The binder covered a face of a yeast glutaredoxin made of the N-terminus, several helices, a short strand and a loop carrying aspartate, tryptophan and proline.

Target sequence: MSEETKKAIHEAVTSAPVVLFMKGTPEAPACGFSRATIQILGQQGVDPAKFAAYNVLEDPDLRTGIKEYSDWPTIPQLYVSSEFVGGCDIIMSMAQSGELAEVLEKANALVPEEEEPAKGESAKEEPTKEEKA

Starting antibody Fv: VH: EVQLVESGGGLVQPGGSLRLSCAASGFSITDGRMHWVRQAPGKGLEWVASINAFFEKTSYADSVKGRFTISADTSKNTAYLQMNSLRAEDTAVYYCARSVIPDDAILMDYWGQGTLVTVSS VL: DIQMTQSPSSLSASVGDRVTITCRASQSIGNMLAWYQQKPGKAPKLLIYSASTLYSGVPSRFSGSRSGTDFTLTISSLQPEDFATYYCQQYYGYPEPTYTFGQGTKVEIK

A model of the two together, with the target as the first chain:
């Protein structure tokens, strides 16, 4: 593994409060585990401005290197505040227990609270921003 | 051709210190992780510590945290275990092992023959 | 640390017997489990990784399986060279990398 790959891994892991190494992209996940992980992050309300994804299928050195970096042999891999959190199974378990929300909250990675609609407007008016998965 | 040779074992008194070495040949210690695994006489295997020399990441078993330090010298292709504040329960054969991550698994595929550490008065 | 509970601690068997050894993880570890064989005075040798994948050069009479957190090593027809101690080992890297072993199962000649 090259020093260029080592540098790229350190840059990727620190590139955002929430970093996901996945197969495919958030818009087109290439495996069920990566798709499930993206869906969970969306359901948790992860702020897109606080999130970066890396498609390991486009970079074989990154794919090998991130496994060596974390000592976790599979993809996907989630990092929060530059620390390895887990793969798909761990993330699912943490979402069910509420632990994932706590970790994301501590990292200030969740979508900010929406502004309330103007008083006196139609009850249907919704000036909300939505989190995407 | 892959070989791991441990050295530095011996007799030491409680509270003493000892440094173990694991000289690797046939591969670079930057190509995965190096591990120390010990076995007390008549007992099972106990993982002690691991290092990824390339990323400079270490991990330790709870039983040795704060007392043992794993390190590596990549120029000598050698891993080390510095053992301080030794206790009788640290008496064991200490094996060095390497691991690699082919595909989706972590394999401790090569082991040394071990070096004996005896901690007694 | 993740605890690996291995059973039985020892067993006696004859050449040709089917031998089954079990290992239970204290939490979910997926398939991140390996099996090792150790003969007296020798370093351990890897037999199986990913719960069920045979390492290169390992005879096909060895097999591994998983059900939840329960893992099984099977020797379908015990050979004289199989009398040894067997260890399971997890390599689950959460919350941090650890590599805990089971306590071992000694397989002895009856």
């Amino acid at each position: 593994m090259s020093e260029e790959t080592k540098k790229a891994i350190h840059e990727a892991v620190t590139s955002a409060p929430v970093v996901l190494f996945m197969k495919g992209t958030p818009e087109a996940p290439a495996c069920g585990f990566s798709r499930a992980t993206i869906q969970i992050l969306g359901q948790q309300g992860v702020d897109p401005a606080k999130f970066a994804a890396y498609n390991v299928l486009e970079d074989p050195d990154l794919r090998t290197g991130i496994k060596e970096y974390s000592d976790w042999p599979t993809i996907p891999q989630l990092y929060v505040s530059s620390e390895f959190v887990g793969g798909c199974d761990i993330i699912m378990s943490m979402a069910q227990s509420g632990e994932l929300a706590e970790v994301l909250e501590k990292a200030n990675a969740l979508v900010p609270e929406e502004e309330e609609p103007a008083k006196g407007e139609s009850a249907k008016e919704e000036p909300t921003k939505e989190e995407k998965a | 051709e892959v070989q791991l040779v441990e050295s530095g074992g011996g007799l030491v008194q409680p509270g003493g210190s000892l440094r173990l070495s694991c000289a690797a040949s046939g591969f670079s210690i930057t190509d995965g992780r190096m591990h120390w695994v010990r076995q007390a006489p008549g007992k099972g295997l106990e993982w002690v510590a691991s290092i990824n020399a390339f990323f400079e990441k270490t991990s330790y078993a709870d039983s040795v945290k704060g007392r043992f330090t794993i390190s590596a010298d990549t120029s000598k292709n050698t891993a080390y275990l510095q053992m301080n504040s030794l206790r009788a329960e640290d008496t064991a054969v200490y094996y060095c092992a390497r691991s690699v991550i082919p595909d989706d698994a972590i394999l401790m595929d090569y082991w040394g023959q071990g070096t004996l550490v005896t901690v007694s008065s | 640390d993740i605890q690996m509970t291995q059973s039985p601690s020892s067993l006696s068997a004859s050449v040709g017997d089917r031998v089954t050894i079990t290992c239970r993880a204290s939490q979910s570890i997926g398939n991140m489990l390996a099996w090792y064989q150790q003969k007296p005075g020798k370093a351990p040798k890897l037999l199986i990784y990913s719960a069920s994948t045979l390492y290169s050069g390992v005879p096909s009479r060895f097999s591994g399986s998983r059900s939840g957190t329960d893992f099984t090593l099977t020797i379908s027809s015990l050979q004289p060279e199989d009398f040894a101690t067997y260890y399971c080992q997890q390599y689950y890297g959460y919350p941090e990398p650890t590599y805990t072993f089971g306590q071992g199962t000694k397989v002895e000649i009856k």

All structures and binding effects here came from computation, not experiment. Binder residues are marked VH or VL and numbered sequentially along each chain, not by an antibody scheme. Each variant was built on the running best, initially the starting design, and compared with it.

## Variant 1: VH R33K + VL G93F

VH R33, in CDR-H1, formed a salt bridge with target D71 and a hydrogen bond to the E68 backbone. VL G93, in CDR-L3, only grazed target D71, W72 and F84. Computed binding went down sharply, and no reliable pose emerged. Lysine may not match arginine's multiple hydrogen bonds, or phenylalanine may have crowded the loop.

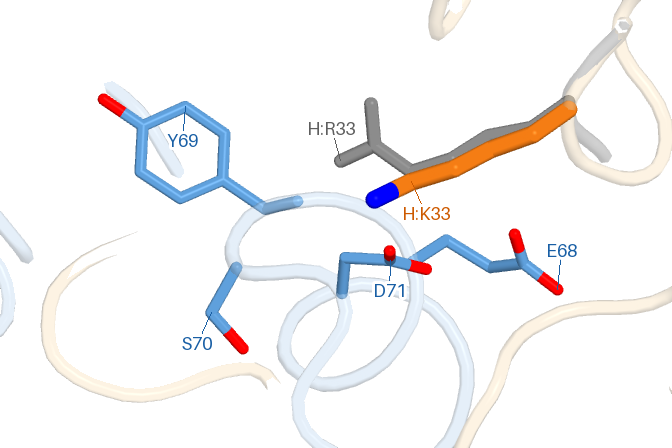
VH R33K near target E68 to D71, laid onto the earlier pose, with the old side chain gray, the new one orange and the target blue. Each close-up shows one of several predicted models, with close polar atoms joined by dashes; the description keeps to bonds found in a majority of the models.

## Variant 2: VL Y94S

VL Y94 rested against target V85 and I90. Serine here was predicted to bind much worse, with no dependable placement on the target. The small polar side chain probably left this hydrophobic patch uncovered.

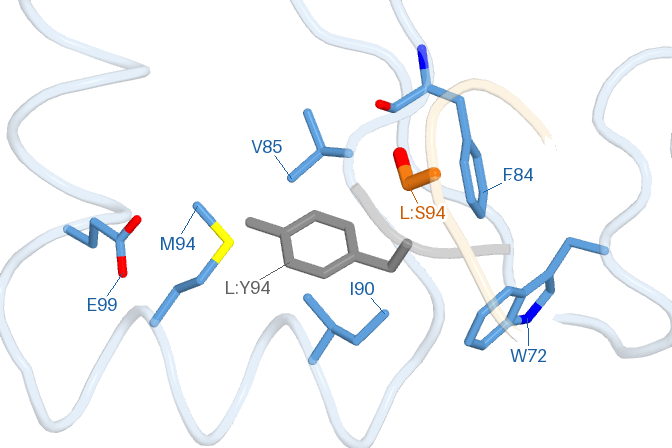
VL Y94S near target F84, V85 and I90, laid onto the earlier pose.

## Variant 3: VL Y91R + VL Y99F

In CDR-L3, VL Y91 brushed target P73, and VL Y99 hydrogen-bonded to target D71. The pair was expected to reduce affinity greatly and left the pose uncertain. Phenylalanine lacks the hydroxyl that bond needs, a plausible cause, although the arginine could also have contributed.

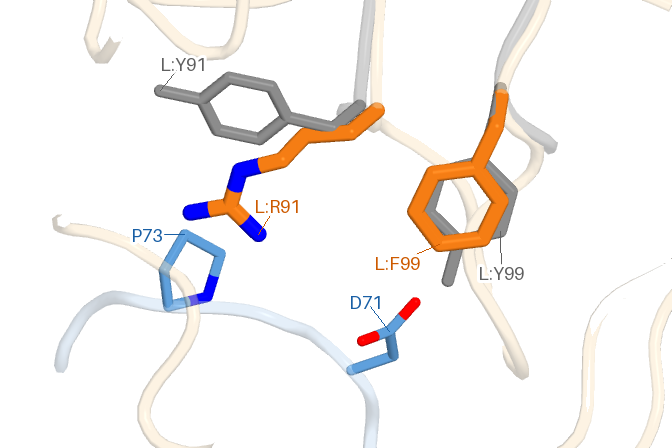
VL Y91R + VL Y99F near target D71 and P73, laid onto the earlier pose.

## Variant 4: VH A53S

VH A53, in CDR-H2, had no lasting contact with the target. Computed binding stayed about level. Serine found no partner either, so the added hydroxyl apparently mattered little, and the swap was not kept.

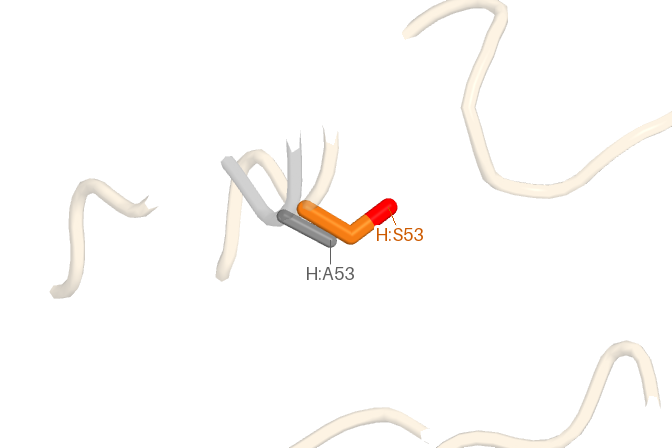
VH A53S, with no target residue close enough to be drawn.

## Variant 5: VL G93P + VL Y94W

VL G93 lay at the edge of target D71, W72 and F84, while VL Y94 covered target V85 and I90. This variant was predicted to bind far worse and had no trustworthy pose. Proline may have forbidden a backbone shape open to glycine, or tryptophan may have been too large.

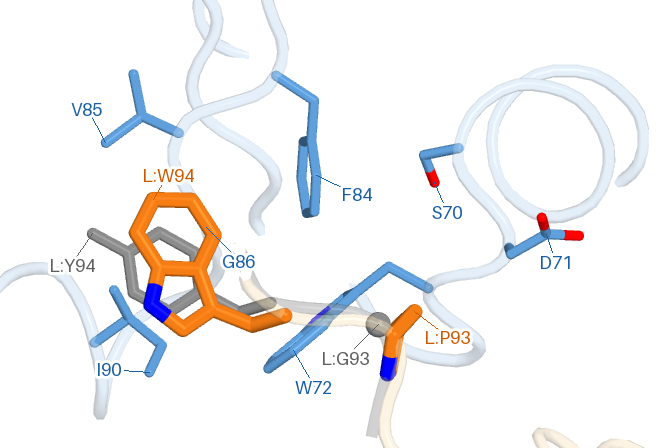
VL G93P + VL Y94W near target W72, F84, V85 and I90.

## Variant 6: VH F55M

VH F55, in CDR-H2, nestled among target M1, K6, I9, E68 and Y69. With methionine, computed binding fell steeply and the pose became unreliable. Both residues are hydrophobic, so this site between helices probably favored the flat, rigid ring over a flexible chain.

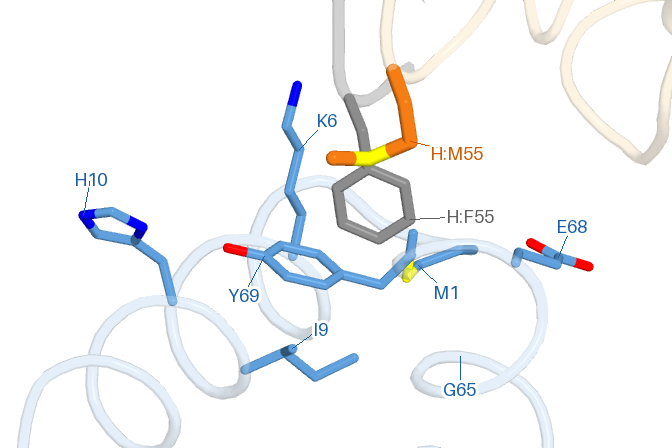
VH F55M among target M1, K6, I9, E68 and Y69.

## Variant 7: VL M32Y

VL M32, in CDR-L1, lay against target W72 and P73. The swap was expected to reduce affinity. Tyrosine kept both contacts and added packing and a hydrogen bond with target T74, so the contacts do not explain the decline. Extra contacts need not mean a better fit.

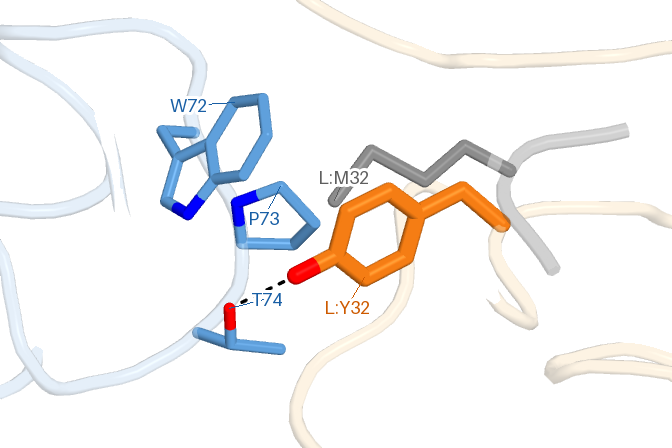
VL M32Y beside target W72, P73 and T74.

## Variant 8: VL P97R

VL P97, in CDR-L3, packed against target D71. Computed binding went up, and this variant became the running best. Arginine kept the packing while adding a salt bridge to D71 and a hydrogen bond to its backbone; VL Y91 also settled against target P73. A positive hydrogen-bond donor likely suited this acidic spot better than proline, which offers neither charge nor donor.

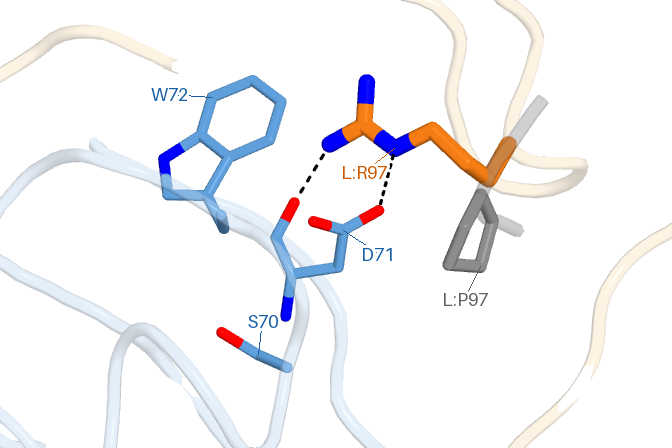
VL P97R beside target S70, D71 and W72.

## Variant 9: VH G32A + VH N52S

VH G32 scarcely reached target E68, whose backbone accepted a hydrogen bond from VH N52. The variant was predicted to bind better, and both swaps joined VL P97R in the running best. Neither new residue touched the target steadily, and packing was lost between VH F54 and target E3 and between VL Y91 and target P73. The contacts leave the gain unexplained, and neither swap can be credited alone.

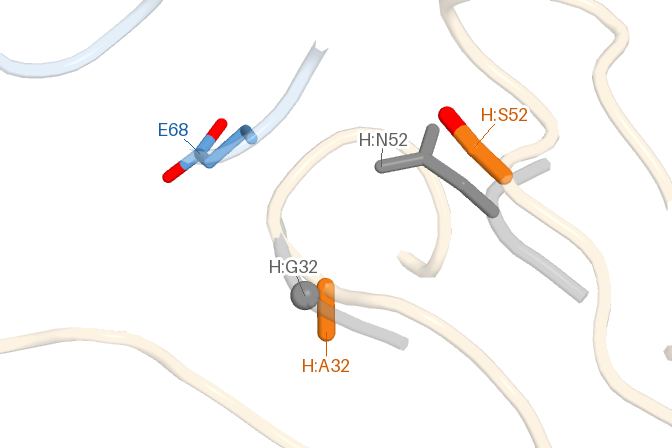
VH G32A + VH N52S near target E68.

## Variant 10: VH I106H + VL Y91V

VH I106, in CDR-H3, leaned on target D71 and P73, and VL Y91 lightly touched that same proline. Together the swaps were expected to reduce affinity severely, with no convincing pose. Polar histidine may have been a poor substitute against the proline ring, though valine's share is unknown.

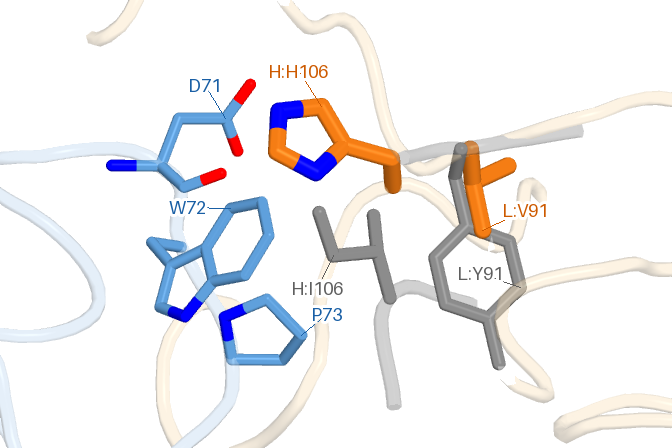
VH I106H + VL Y91V near target D71, W72 and P73, laid onto the earlier pose.

## Variant 11: VH F54L

VH F54 packed against target M1, S2 and K6, and its backbone hydrogen-bonded to K6. Computed binding went down. Leucine retained all but the S2 contact, and VH D31 gained a hydrogen bond to the target M1 backbone. The broader ring probably covered the N-terminus more fully.

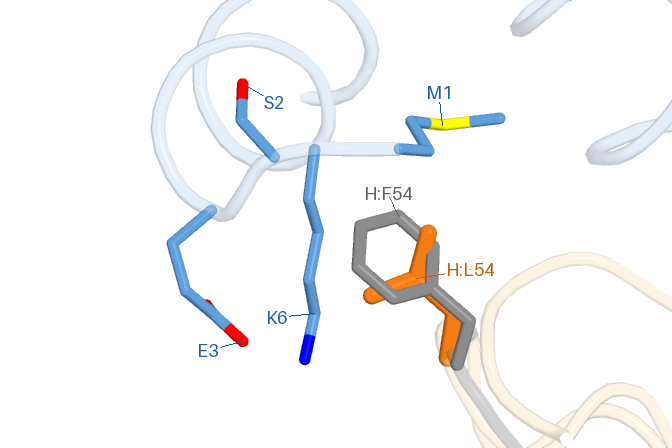
VH F54L beside target M1, S2, E3 and K6.

## Variant 12: VH A105P

VH A105 made only glancing contact with target P73. The proline variant was predicted to bind much worse and could not be placed reliably. Proline restricts the backbone and removes its amide hydrogen, which may have distorted CDR-H3 between the contact residues VH D104 and VH I106.

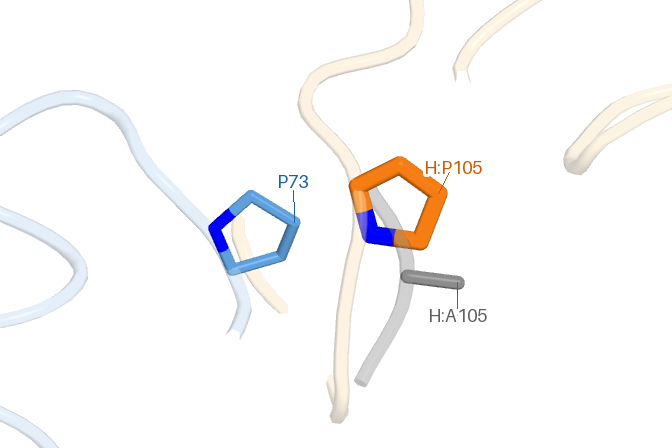
VH A105P near target P73.

## Variant 13: VH D104G + VH A105W

VH D104 formed a salt bridge with target K67 and touched T74, while VH A105 skimmed target P73. Computed binding dropped a long way, leaving no credible pose. Glycine removed the charge partner and tryptophan added considerable bulk; either could have been responsible.

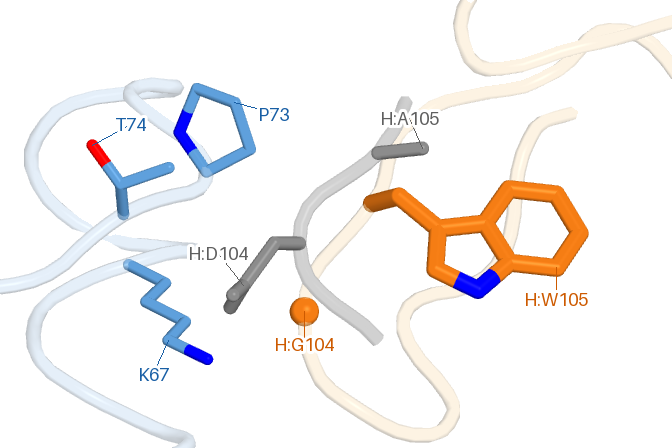
VH D104G + VH A105W near target K67, P73 and T74, laid onto the earlier pose.

## Variant 14: VH F55M + VH I106F

VH F55 sat among target M1, K6, I9, E68 and Y69, and VH I106 against target D71 and P73. The combination was predicted to bind far worse, again without a reliable pose. VH F55M alone had caused a similar predicted loss in variant 6, so little could be learned about VH I106F.

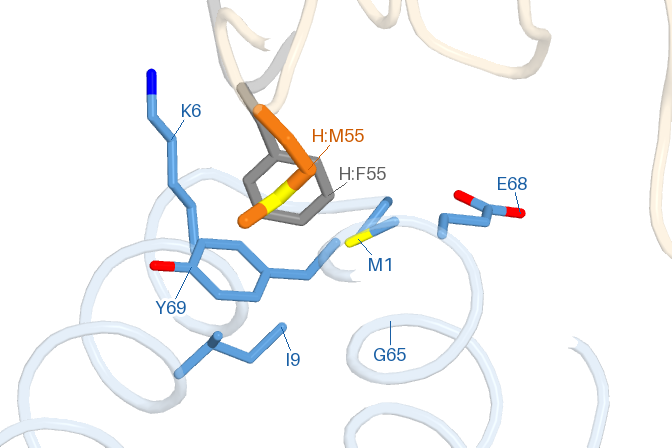
VH F55M near target K6, I9, E68 and Y69, laid onto the earlier pose.

## Variant 15: VL Y91K

VL Y91 had only marginal contact with target P73. Lysine was expected to enhance affinity and was carried into the running best. It made no steady target contact itself, but framework residue VL R66 gained a salt bridge with target D89, VH R33 a hydrogen bond to the target Y69 backbone, and VH I101 packing against target D71.

Meanwhile, VH I101 lost its packing with target E68, VH D104 with target T74, and VL Y94 with target I90. The benefit was probably indirect, through a shift in how the binder sat. Since arginine and valine had appeared here only alongside other swaps, their own effects remained unknown.

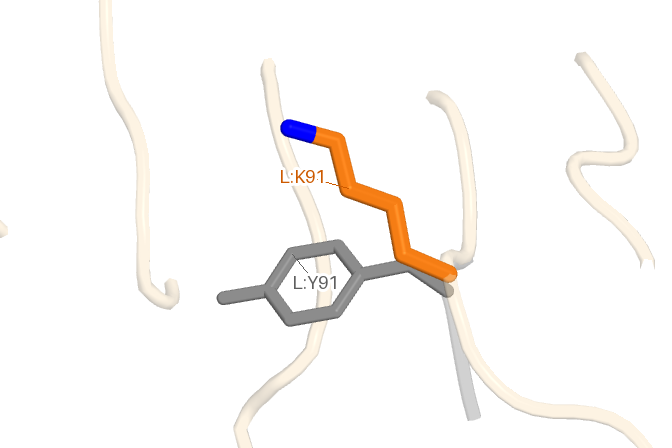
VL Y91K, with the old binder laid onto the new pose and no target residue close enough to be drawn.

## Variant 16: VL Y92S

VL Y92 by now packed against target W72, F84, V85 and I90 and hydrogen-bonded to the V85 backbone. Computed binding went down heavily. Serine only grazed W72 and I90, and was presumably too short either to fill the hydrophobic patch or to reach the strand with its hydroxyl.

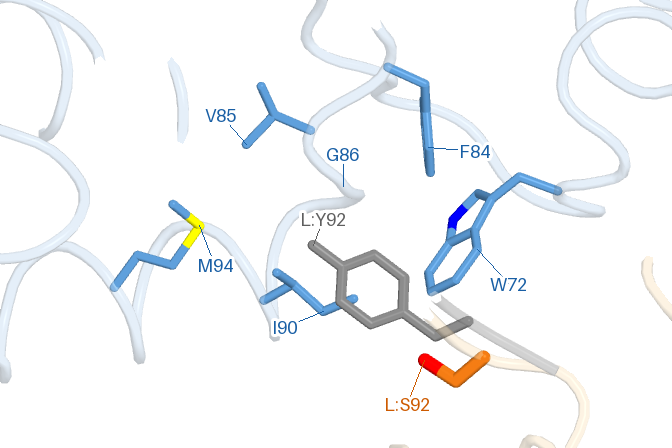
VL Y92S near target W72, F84, V85 and I90.

## Variant 17: VL Y94G

In the running best, VL Y94 covered target F84, V85 and V103. The swap was expected to reduce affinity greatly. Glycine held no steady contact, which, like serine in variant 2, suggested that this nonpolar surface needed a substantial side chain.

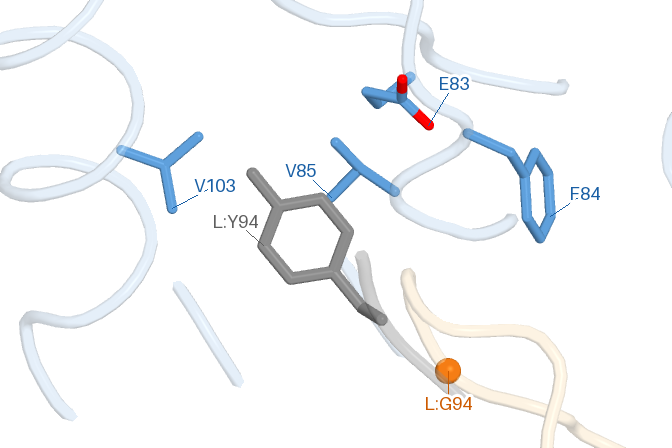
VL Y94G near target F84, V85 and V103.

## What the predictions favored

The best design overall was variant 15, carrying VH G32A + VH N52S + VL Y91K + VL P97R. It was predicted to bind far better than the start, with a confidently modelled interface.

Final sequence: VH: EVQLVESGGGLVQPGGSLRLSCAASGFSITDARMHWVRQAPGKGLEWVASISAFFEKTSYADSVKGRFTISADTSKNTAYLQMNSLRAEDTAVYYCARSVIPDDAILMDYWGQGTLVTVSS VL: DIQMTQSPSSLSASVGDRVTITCRASQSIGNMLAWYQQKPGKAPKLLIYSASTLYSGVPSRFSGSRSGTDFTLTISSLQPEDFATYYCQQKYGYPERTYTFGQGTKVEIK

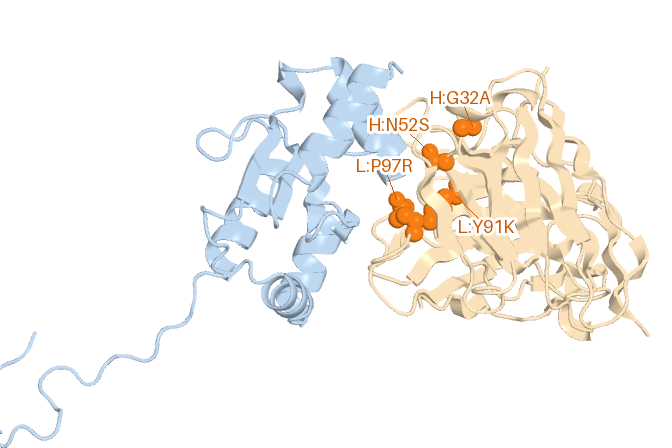
The final complex, with the target pale blue, the binder pale orange and the side chains changed from the start as orange spheres.

The predictions favored hydrogen-bond donors and positive charge around target D71. VH R33 supplied a salt bridge, VL Y99 a hydroxyl, and VL R97, in the final model, hydrogen bonds to the target S70 and D71 backbone. Further charge pairs joined VH D104 to target K67 and VL R66 to target D89, though neither was tested alone.

On either side, aromatic rings were preferred: VH F54 and VH F55 at the target's N-terminus and neighboring helices, and VL Y92 and VL Y94 on the hydrophobic surface around target F84 and V85. Between them, nonpolar VH I101, VH I106 and VL M32 covered target P73. Near the interface, lysine at VL 91 and the pair VH A32 and VH S52 were favored without steady contacts of their own.

The changes to avoid, by these predictions, were shrinking either of those two tyrosines, trading either phenylalanine for an aliphatic chain, placing tyrosine at VL 32 and putting proline at VH 105.